Researcher: The target is a DUF1330 domain-containing protein from Reichenbachiella sp.

Target sequence: MEKVILVVLATINPLEKEAANHYMTQANEMFKSVGAKPLYKYPLEKQFIGKLNIQMTAAIEFPNQKSFDAVFESEAYQQLIPDREKGFSFLNAYISKPAAK

Starting antibody Fv, numbered sequentially along each chain: VH: DVQLQESGPSLVKPSQTLSLTCSVTGDSVTRKAWSWIRKFPGNRLEYMGYVSSSGRTNYNPSLKSRISITRDTSKNQYYLDLNSVTTEDTATYYCANRGGKYWGQGTLVTVSA VL: DIVLTQSPATLSVTPGNSVSLSCRASQSVYSFLHWYQQKSHESPRLLIKFASTLESGIPSRFSGSGSGTDFTLSINSVETEDFGMYFCQQLTPLSVTFGGGTKLEIK

Computed backbone of the complex, before any changes:
């Protein structure tokens, strides 16, 4: 089965750090529960080129599409959406696939 | 205001298919994951499965060969089909959202010759 | 399969006293555990979600704690309306199961 990569670009809302932390902690537990693995997580110190003001980037590898869908279609995840919207001033997530090898 | 209501037969003969309908008002069947749960005599609850907001299904492995959960978005309903029933399938059947906040009233289905 | 073991099976209590109900999972369910109450001839009622979050409209005498494999539902100063069955439910993304229940009854 082909793995699924989730790529995230985000900036925490500094007025809602608890909501952001709650979202990240619970989302990471859901990822672990389906066998997903972090590939990287980096704070972004300075903007070098471009106009987006983002503070962090991460990638998560899911074992397959079924495990990805199980997380993001779950009621557990849906109940986190208010914290996601409140806790991040910017969050984009992209679905990708592993690089060819 | 979300409301769920089960409908279907109260008596089914062994080897037949048990078919139930859940009518949803106050929300769309495409906005949540929707479940079937049953309660046996003796107060044991069994989660039977769900249909997700995208239409994917997930079934209890013990029922996997016999169960089907489907939906009709135009009628805002979702359905349970349980094939090849036996007296062991006698239970009160509930529809509910997967998160567990909203439940139907339950419908008793007896499987008897 | 993740098995949830609830204990005790039956708990007799005098109204006004406090009780704790146990739910133990066969493997970690993290915080993805709900508690339900079911009275005779009624549908289950969600009490606690995600181990410790009180559902809107539920009296504050109910509380939940625990994570991983060991979870507790506490009822402070039991009232007569609290008697009935209590179920735990795990809802990790890949599966959903219920515990066998605890019957709370008047002593």
């Amino acid at each position: 089965m082909e793995k699924v990569i989730l790529v995230v670009l985000a900036t925490i809302n500094p007025l809602e750090k608890e909501a952001a932390n709650h979202y990240m902690t619970q989302a990471n537990e859901m990822f672990k529960s389906v066998g997903a693995k972090p590939l990287y997580k980096y704070p972004l110190e300075k903007q070098f080129i471009g106009k987006l003001n983002i503070q962090m980037t991460a990638a998560i590898e899911f074992p397959n599409q079924k495990s990805f869908d199980a997380v993001f279609e779950s009621e557990a995840y849906q109940q986190l959406i208010p914290d996601r919207e409140k806790g991040f001033s910017f969050l984009n997530a992209y679905i990708s696939k592993p690089a060819a090898k | 205001d979300v409301q769920l209501q089960e409908s279907g037969p109260s008596l089914v003969k062994p080897s037949q298919t048990l078919s139930l309908t859940c009518s949803v008002t106050g929300d769309s069947v495409t906005r949540k994951a929707w479940s079937w749960i049953r309660k046996f005599p003796g107060n044991r609850l069994e989660y039977m499965g769900y249909v997700s907001s995208s239409g994917r299904t997930n079934y209890n492995p013990s029922l996997k060969s016999r169960i089907s959960i489907t939906r009709d978005t135009s009628k805002n309903q979702y359905y349970l089909d349980l094939n090849s029933v036996t007296t062991e399938d006698t239970a009160t059947y509930y529809c509910a959202n997967r998160g567990g906040k909203y439940w139907g009233q339950g419908t008793l289905v007896t499987v008897s010759a | 399969d993740i098995v949830l073991t609830q204990s005790p099976a039956t708990l007799s209590v005098t109204p006004g006293n406090s009780v704790s109900l146990s739910c133990r999972a066969s493997q970690s369910v993290y915080s993805f555990l709900h508690w339900y109450q079911q009275k005779s001839h009624e549908s289950p009622r969600l009490l606690i979600k995600f181990a410790s979050t009180l559902e809107s409209g539920i009296p504050s005498r109910f509380s939940g704690s625990g994570s991983g494999t060991d979870f507790t539902l506490s009822i402070n100063s039991v009232e007569t309306e609290d008697f009935g069955m209590y179920f735990c439910q795990q809802l990790t993304p890949l599966s959903v199961t219920f515990g066998g229940g605890t019957k709370l009854e008047i002593k």

Modeller: All structures and outcomes here are computed predictions, untested by experiment.

Researcher: What do light p.Tyr30Phe and p.Ser31Leu do?

Modeller: The starting design has no reliable pose, so the old residues' contacts are unknown. Predicted affinity falls. The mutant cannot be placed confidently either, leaving no structural explanation.

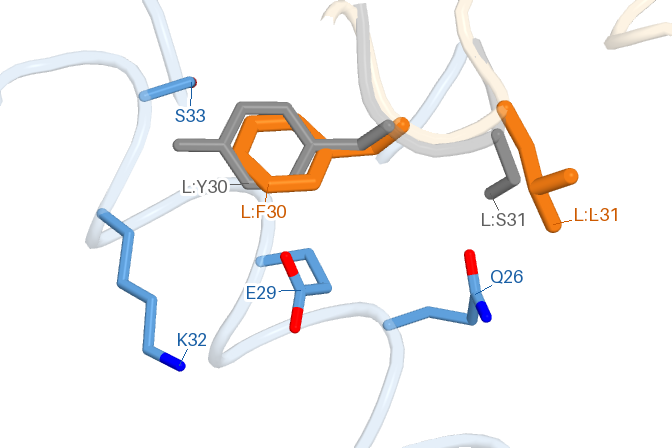
Light p.Tyr30Phe and p.Ser31Leu near target Gln26, Glu29 and Lys32, with old side chains gray, new ones orange and target residues blue. Throughout, dashed lines are the polar contacts of just the one model drawn; the text goes by what most predictions agree on, which may be fewer bonds.

Researcher: And light p.Phe32Tyr with p.Pro93Leu?

Modeller: Again there are no starting contacts to go on. The pair is computed to be unfavorable. Its pose is too uncertain to show why, and the starting design remains the incumbent.

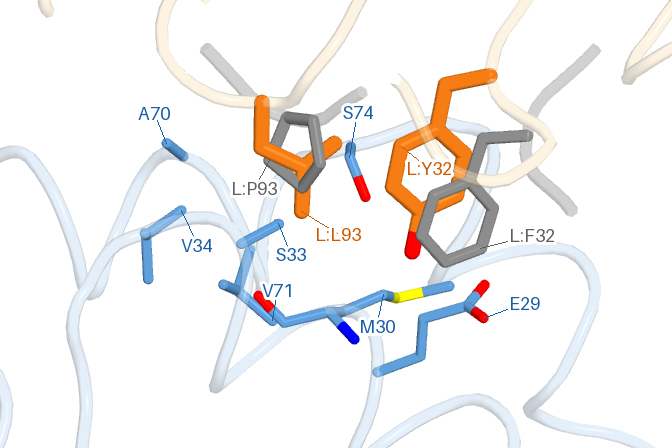
Light p.Pro93Leu and p.Phe32Tyr near target Met30, Val34, Ala70 and Val71.

Researcher: What about heavy p.Lys32His and p.Ser52Asn with light p.Phe32Met?

Modeller: The old residues have no dependable contacts to report. Predicted affinity rises, and this mutant becomes the incumbent. It has a defined pose: light Met32 rests against target Met30 and Ala76, heavy Asn52 grazes target Gln78, and heavy His32 makes no lasting contact. Flexible methionine may suit that nonpolar patch, though no swap can be credited separately.

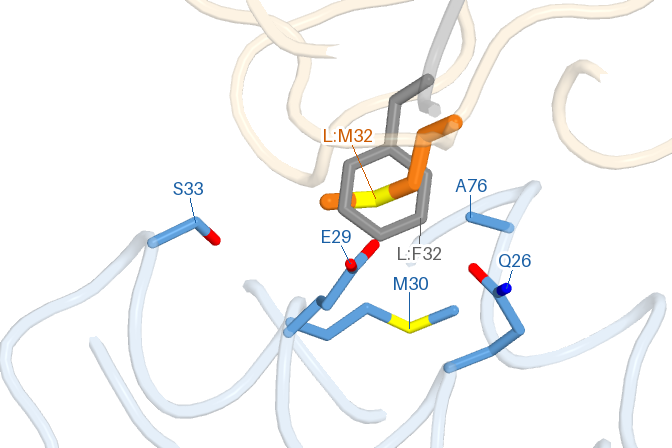
Light p.Phe32Met beside target Glu29, Met30 and Ala76.

Researcher: From there, how do heavy p.Asn58Tyr and light p.Leu91Ser fare?

Modeller: Heavy Asn58 brushes target Glu73, while light Leu91 lies against target Glu75 and Ala76. The mutant is expected to be a much weaker binder. Its pose becomes uncertain, perhaps because serine cannot fill leucine's space or because tyrosine crowds its neighbors.

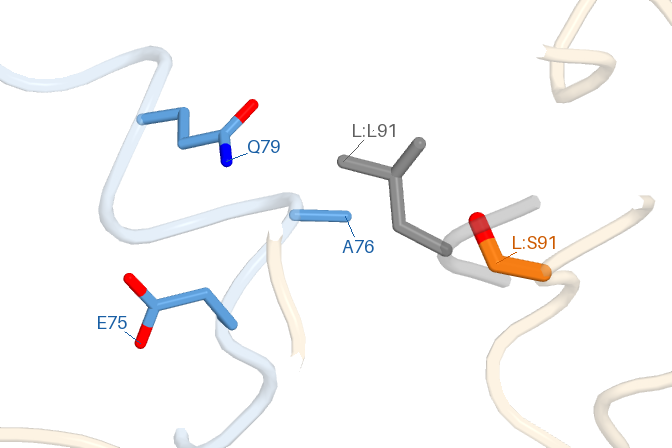
Light p.Leu91Ser near target Glu75, Ala76 and Gln79.

Researcher: What happens with heavy p.Arg98Met and p.Gly99Ala plus light p.Phe50His?

Modeller: Heavy Arg98 hydrogen-bonds to the backbone of target Gln78 and leans on it and Gln79, which heavy Gly99 just reaches. Light Phe50 contacts target His22, Gln26 and Leu80. Predicted affinity falls sharply, and no reliable pose remains. Losing arginine's polar end or phenylalanine's hydrophobic ring could be responsible.

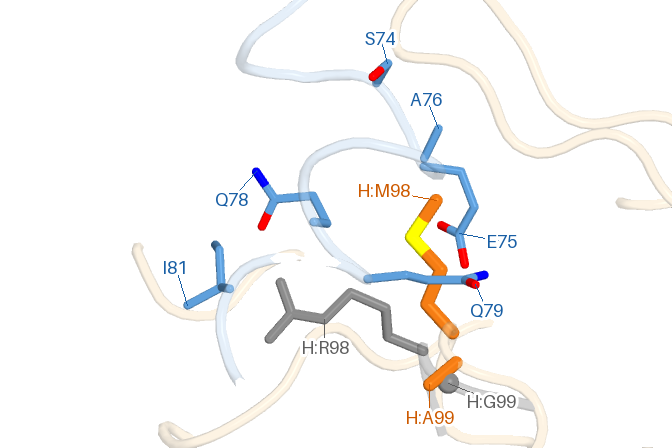
Heavy p.Arg98Met and p.Gly99Ala, overlaid on the earlier design's pose, near target Glu75, Gln78 and Gln79.

Researcher: And light p.Ser31Thr alone?

Modeller: Light Ser31 hydrogen-bonds to target Glu29 through both backbone and side chain. The swap is computed to be unfavorable. Yet threonine keeps those bonds, adds one to target Gln26 and, along with light Met32, packs against target Glu29. The contacts do not explain the result.

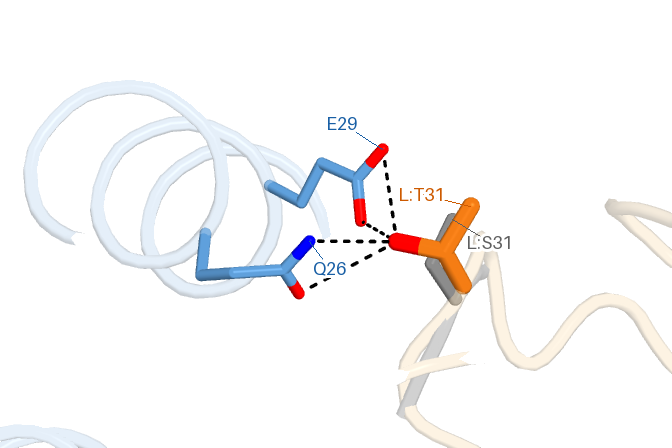
Light p.Ser31Thr beside target Gln26 and Glu29.

Researcher: What about light p.Ser31Leu, p.Leu91Tyr and p.Thr92Asn?

Modeller: Light Ser31 bonds to target Glu29, light Leu91 meets target Glu75 and Ala76, and light Thr92 has no regular partner. This combination is computed to be strongly unfavorable and cannot be placed with confidence. Plausibly, leucine gives up a useful hydroxyl, or tyrosine is too bulky at light position 91.

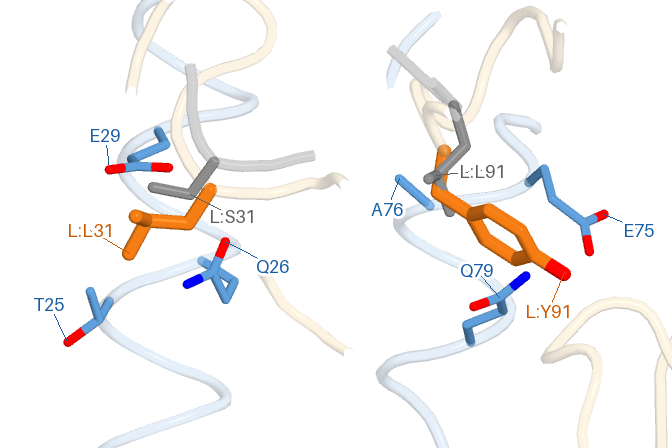
Light p.Leu91Tyr and p.Ser31Leu, overlaid on the earlier design's pose, near target Glu29, Glu75 and Ala76.

Researcher: What does light p.Lys49Asn do?

Modeller: This framework lysine has no stable contact with the target. The mutant is expected to be a stronger binder and becomes the incumbent. Asparagine only skims target His22 and Gln79, but heavy Ala33 now meets target Gln78, light His34 packs against target Gln79, and light Ser31 bonds to target Gln26. Removing a long, charged side chain may let the surfaces settle together.

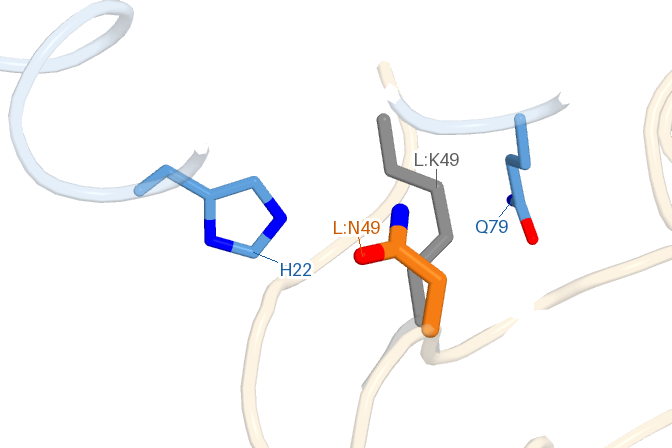
Light p.Lys49Asn near target His22 and Gln79.

Researcher: With that carried forward, how does light p.Tyr30Lys fare?

Modeller: Light Tyr30, in CDR-L1, lies along a target helix at Glu29, Lys32 and Ser33. Predicted affinity falls steeply. Lysine touches the same residues, so contacts alone give no reason, though its positive charge may sit poorly beside target Lys32.

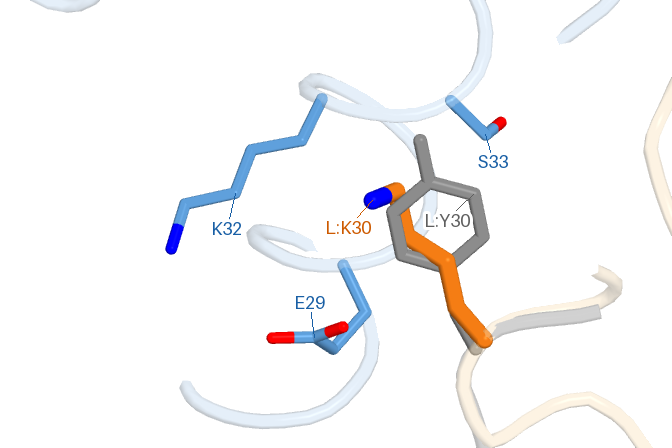
Light p.Tyr30Lys beside target Glu29, Lys32 and Ser33.

Researcher: And heavy p.His32Arg?

Modeller: Heavy His32, in CDR-H1, has a glancing contact with target Gln78. The swap is computed to be very unfavorable. Arginine finds no steady partner, heavy Ala33 leaves target Gln78, light Thr53 leaves target His22, and light Ser31 switches from target Gln26 to Glu29. The longer side chain may disturb how both chains sit.

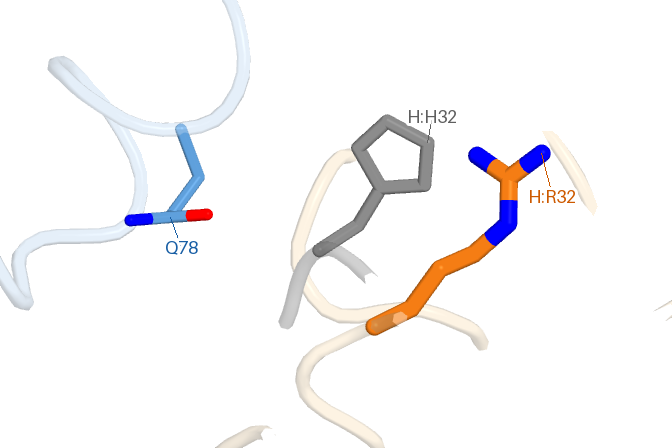
Heavy p.His32Arg near target Gln78.

Researcher: What about heavy p.Ser54Asn and p.Gly99Ile?

Modeller: Heavy Ser54 makes no consistent contact, and heavy Gly99, in CDR-H3, grazes target Glu75 and Gln79. A weaker binder is expected. Isoleucine packs against both and hydrogen-bonds to them through its backbone, while asparagine brushes target Glu73. These gains do not account for the decline, though the loop may need glycine's flexibility.

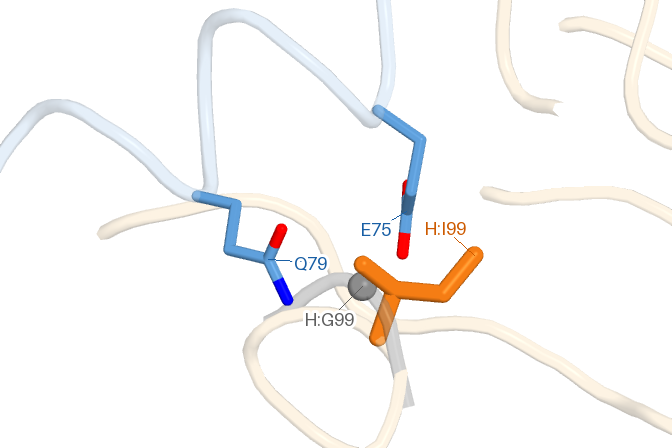
Heavy p.Gly99Ile beside target Glu75 and Gln79.

Researcher: How does heavy p.Arg31Met do with light p.Thr53Leu and p.Pro93Thr?

Modeller: Heavy Arg31 has no steady partner, light Thr53 touches target His22, and light Pro93 nestles among target Val34, Ala70, Val71 and Ser74. Predicted affinity falls a long way. Methionine stays unengaged and leucine keeps target His22, but light Thr93 loses target Ser74 and heavy Ala33 loses target Gln78. Rigid proline may suit that largely nonpolar patch better, although its role is not isolated.

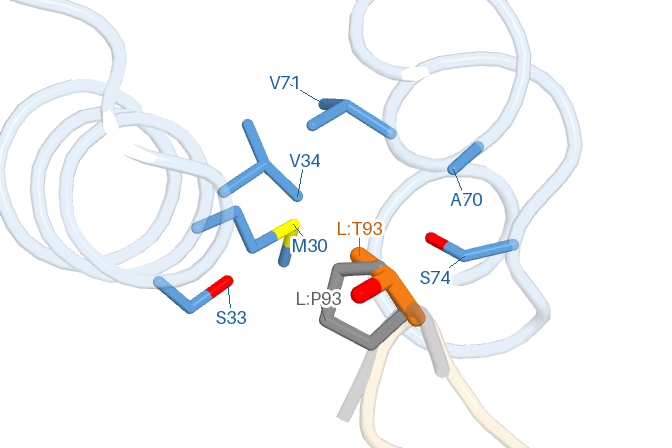
Light p.Pro93Thr among target Val34, Ala70, Val71 and Ser74.

Researcher: And heavy p.His32Ser with light p.His34Asn?

Modeller: Heavy His32 just reaches target Gln78, and light His34 both packs against and hydrogen-bonds to target Gln79. The mutant is expected to be a far weaker binder. Serine holds no contact, and asparagine, perhaps too short, only skims target Gln79. Heavy Arg98 picks up target Glu75, while light Ser31 and Thr53 shift as they do with heavy p.His32Arg, so either swap could contribute.

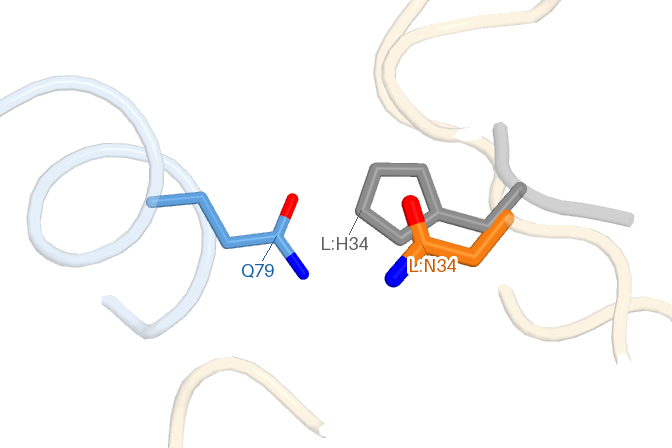
Light p.His34Asn near target Gln79.

Researcher: What does light p.Leu91Phe do?

Modeller: Light Leu91, in CDR-L3, rests on target Ala76. The swap is computed to be highly unfavorable. Phenylalanine keeps that contact, and heavy Asn97 and Arg98 reach target Glu75. However, heavy Tyr47 loses its hydrogen bond to target Glu75, heavy Tyr50 its bond to the target Glu73 backbone, and heavy Ala33 its packing. The larger ring probably displaces the heavy chain.

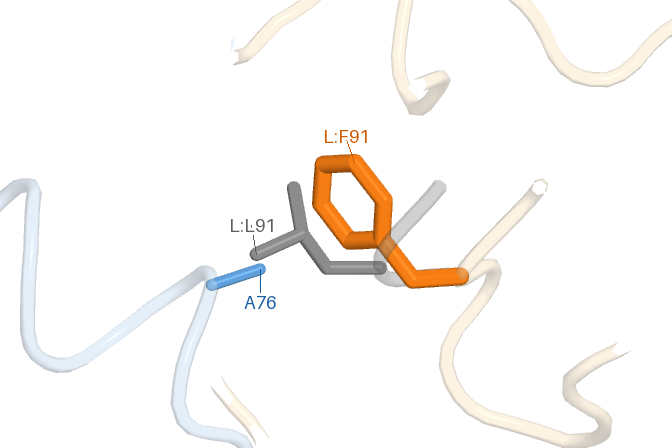
Light p.Leu91Phe beside target Ala76.

Researcher: What about heavy p.Ser35Leu and light p.Thr53Phe?

Modeller: Heavy Ser35 has no lasting contact, and light Thr53 sits against target His22. Here predicted affinity falls. Phenylalanine still meets target His22, while leucine reaches target Glu75, which loses its bond to heavy Tyr47. Giving a carboxylate a greasy neighbor in place of a polar partner may be part of the cost.

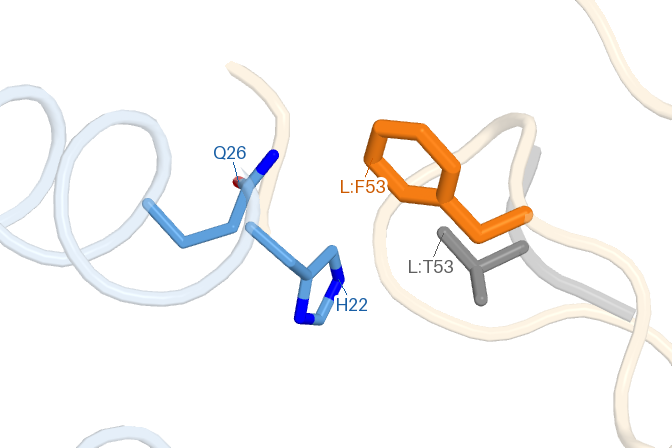
Light p.Thr53Phe near target His22 and Gln26.

Researcher: How do light p.Tyr30His and p.Ser31Thr fare together?

Modeller: Light Tyr30 covers target Glu29, Lys32 and Ser33, and light Ser31 bonds to target Gln26. Predicted affinity rises sharply, making this the incumbent. Histidine hydrogen-bonds to target Glu29 while still covering Lys32 and Ser33; threonine keeps the bond to target Gln26 and leans on Glu29. Heavy Asn52 gains a bond to target Gln78, and heavy Asn58 to the target Glu73 backbone. Histidine's polar ring may suit this charged helix face. Since the threonine swap alone is unfavorable in an earlier background, it may depend on its neighbors or simply be carried along.

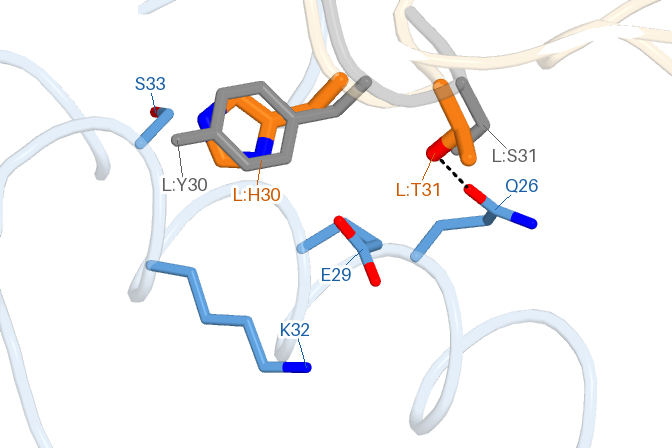
Light p.Tyr30His and p.Ser31Thr beside target Gln26, Glu29, Lys32 and Ser33.

Researcher: From there, what do heavy p.Arg31Leu and p.Gly99Thr do?

Modeller: Heavy Arg31 brushes target Glu85, and heavy Gly99 skims target Glu75 and Gln79. A much weaker binder is expected. Leucine has no steady contact, and threonine only grazes target Gln79. Heavy Arg98 engages target Gln78 and Gln79, but heavy Ala33 and Asn52 let go of target Gln78. A branched residue replacing glycine may reshape CDR-H3, though losing arginine's charge could also matter.

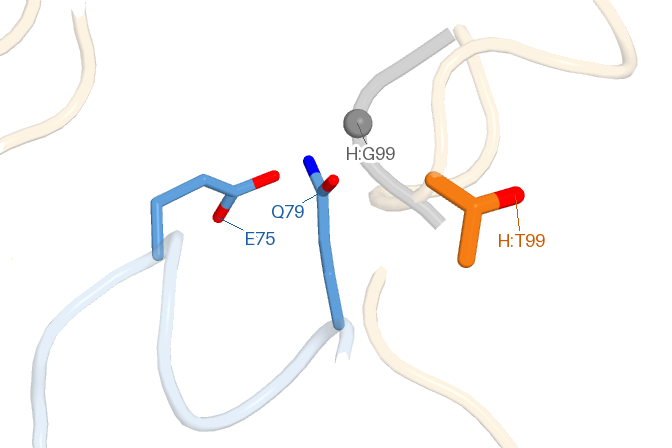
Heavy p.Gly99Thr near target Glu75 and Gln79.

Researcher: And heavy p.Tyr50Arg with light p.Thr31Gly and p.Phe50Met?

Modeller: Heavy Tyr50 bonds to the target Glu73 backbone and lies across target Glu73, Glu75 and Gln78. Light Thr31 holds target Gln26 and Glu29, and light Phe50 spans target His22, Gln26, Met30, Ala76 and Leu80. Predicted affinity falls greatly. The pose moves: arginine hardly reaches target Glu73, glycine has no partner, methionine lands on target Glu75, Ala76 and Gln79, and heavy Tyr47 loses target Glu75. The aromatic rings may help fix the orientation.

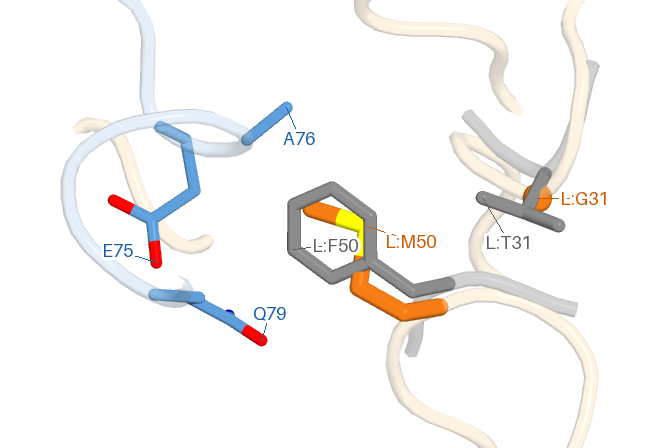
Light p.Phe50Met and p.Thr31Gly, with the old binder overlaid on the new pose, and target Glu75, Ala76 and Gln79.

Researcher: Which design is best overall?

Modeller: The incumbent, carrying heavy p.Lys32His and p.Ser52Asn with light p.Tyr30His, p.Ser31Thr, p.Phe32Met and p.Lys49Asn. It is expected to be a far stronger binder than the start, and its interface is confidently predicted.

Final sequence: VH: DVQLQESGPSLVKPSQTLSLTCSVTGDSVTRHAWSWIRKFPGNRLEYMGYVNSSGRTNYNPSLKSRISITRDTSKNQYYLDLNSVTTEDTATYYCANRGGKYWGQGTLVTVSA VL: DIVLTQSPATLSVTPGNSVSLSCRASQSVHTMLHWYQQKSHESPRLLINFASTLESGIPSRFSGSGSGTDFTLSINSVETEDFGMYFCQQLTPLSVTFGGGTKLEIK

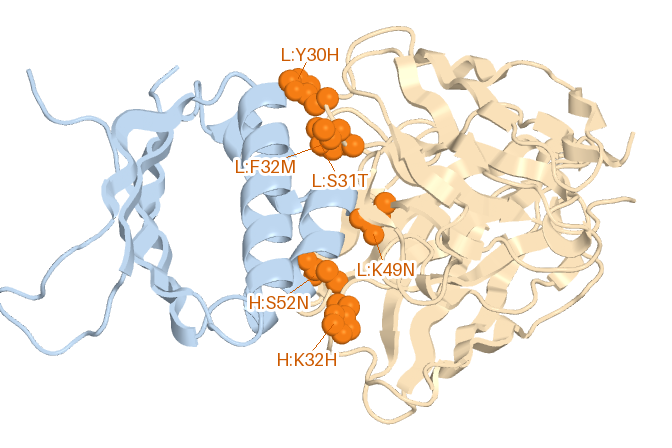
The whole final complex, with the target pale blue, the binder pale orange and side chains that differ from the start as orange spheres.

Researcher: What does this target want from a binder?

Modeller: The predictions favor a nonpolar center supplied by the light chain: Met32 and Phe50 over target Met30 and Ala76, light Leu91 against target Glu75 and Ala76, and light Pro93 by target Val34, Ala70 and Val71.

Around it, they favor compact hydrogen-bonding side chains. Light His30 and Thr31 serve target Glu29 and Gln26, light Asn49 and Thr53 serve target His22, and light His34 serves target Gln79. Heavy Tyr47, Tyr50, Asn52 and Asn58 bond along target Glu73, Glu75 and Gln78. Heavy Arg56 adds a salt bridge to target Glu73, while heavy His32 and Arg98 rest on target Pro82.

They disfavor lysine at light positions 30 and 49, arginine at heavy 32, and an aromatic ring at light 91. Less certainly, because those swaps come in combinations, they favor keeping heavy Gly99 and the aromatic residue at position 50 of each chain. Extra contacts alone do not ensure higher predicted affinity, especially when they come at the expense of the heavy chain's hydrogen bonds.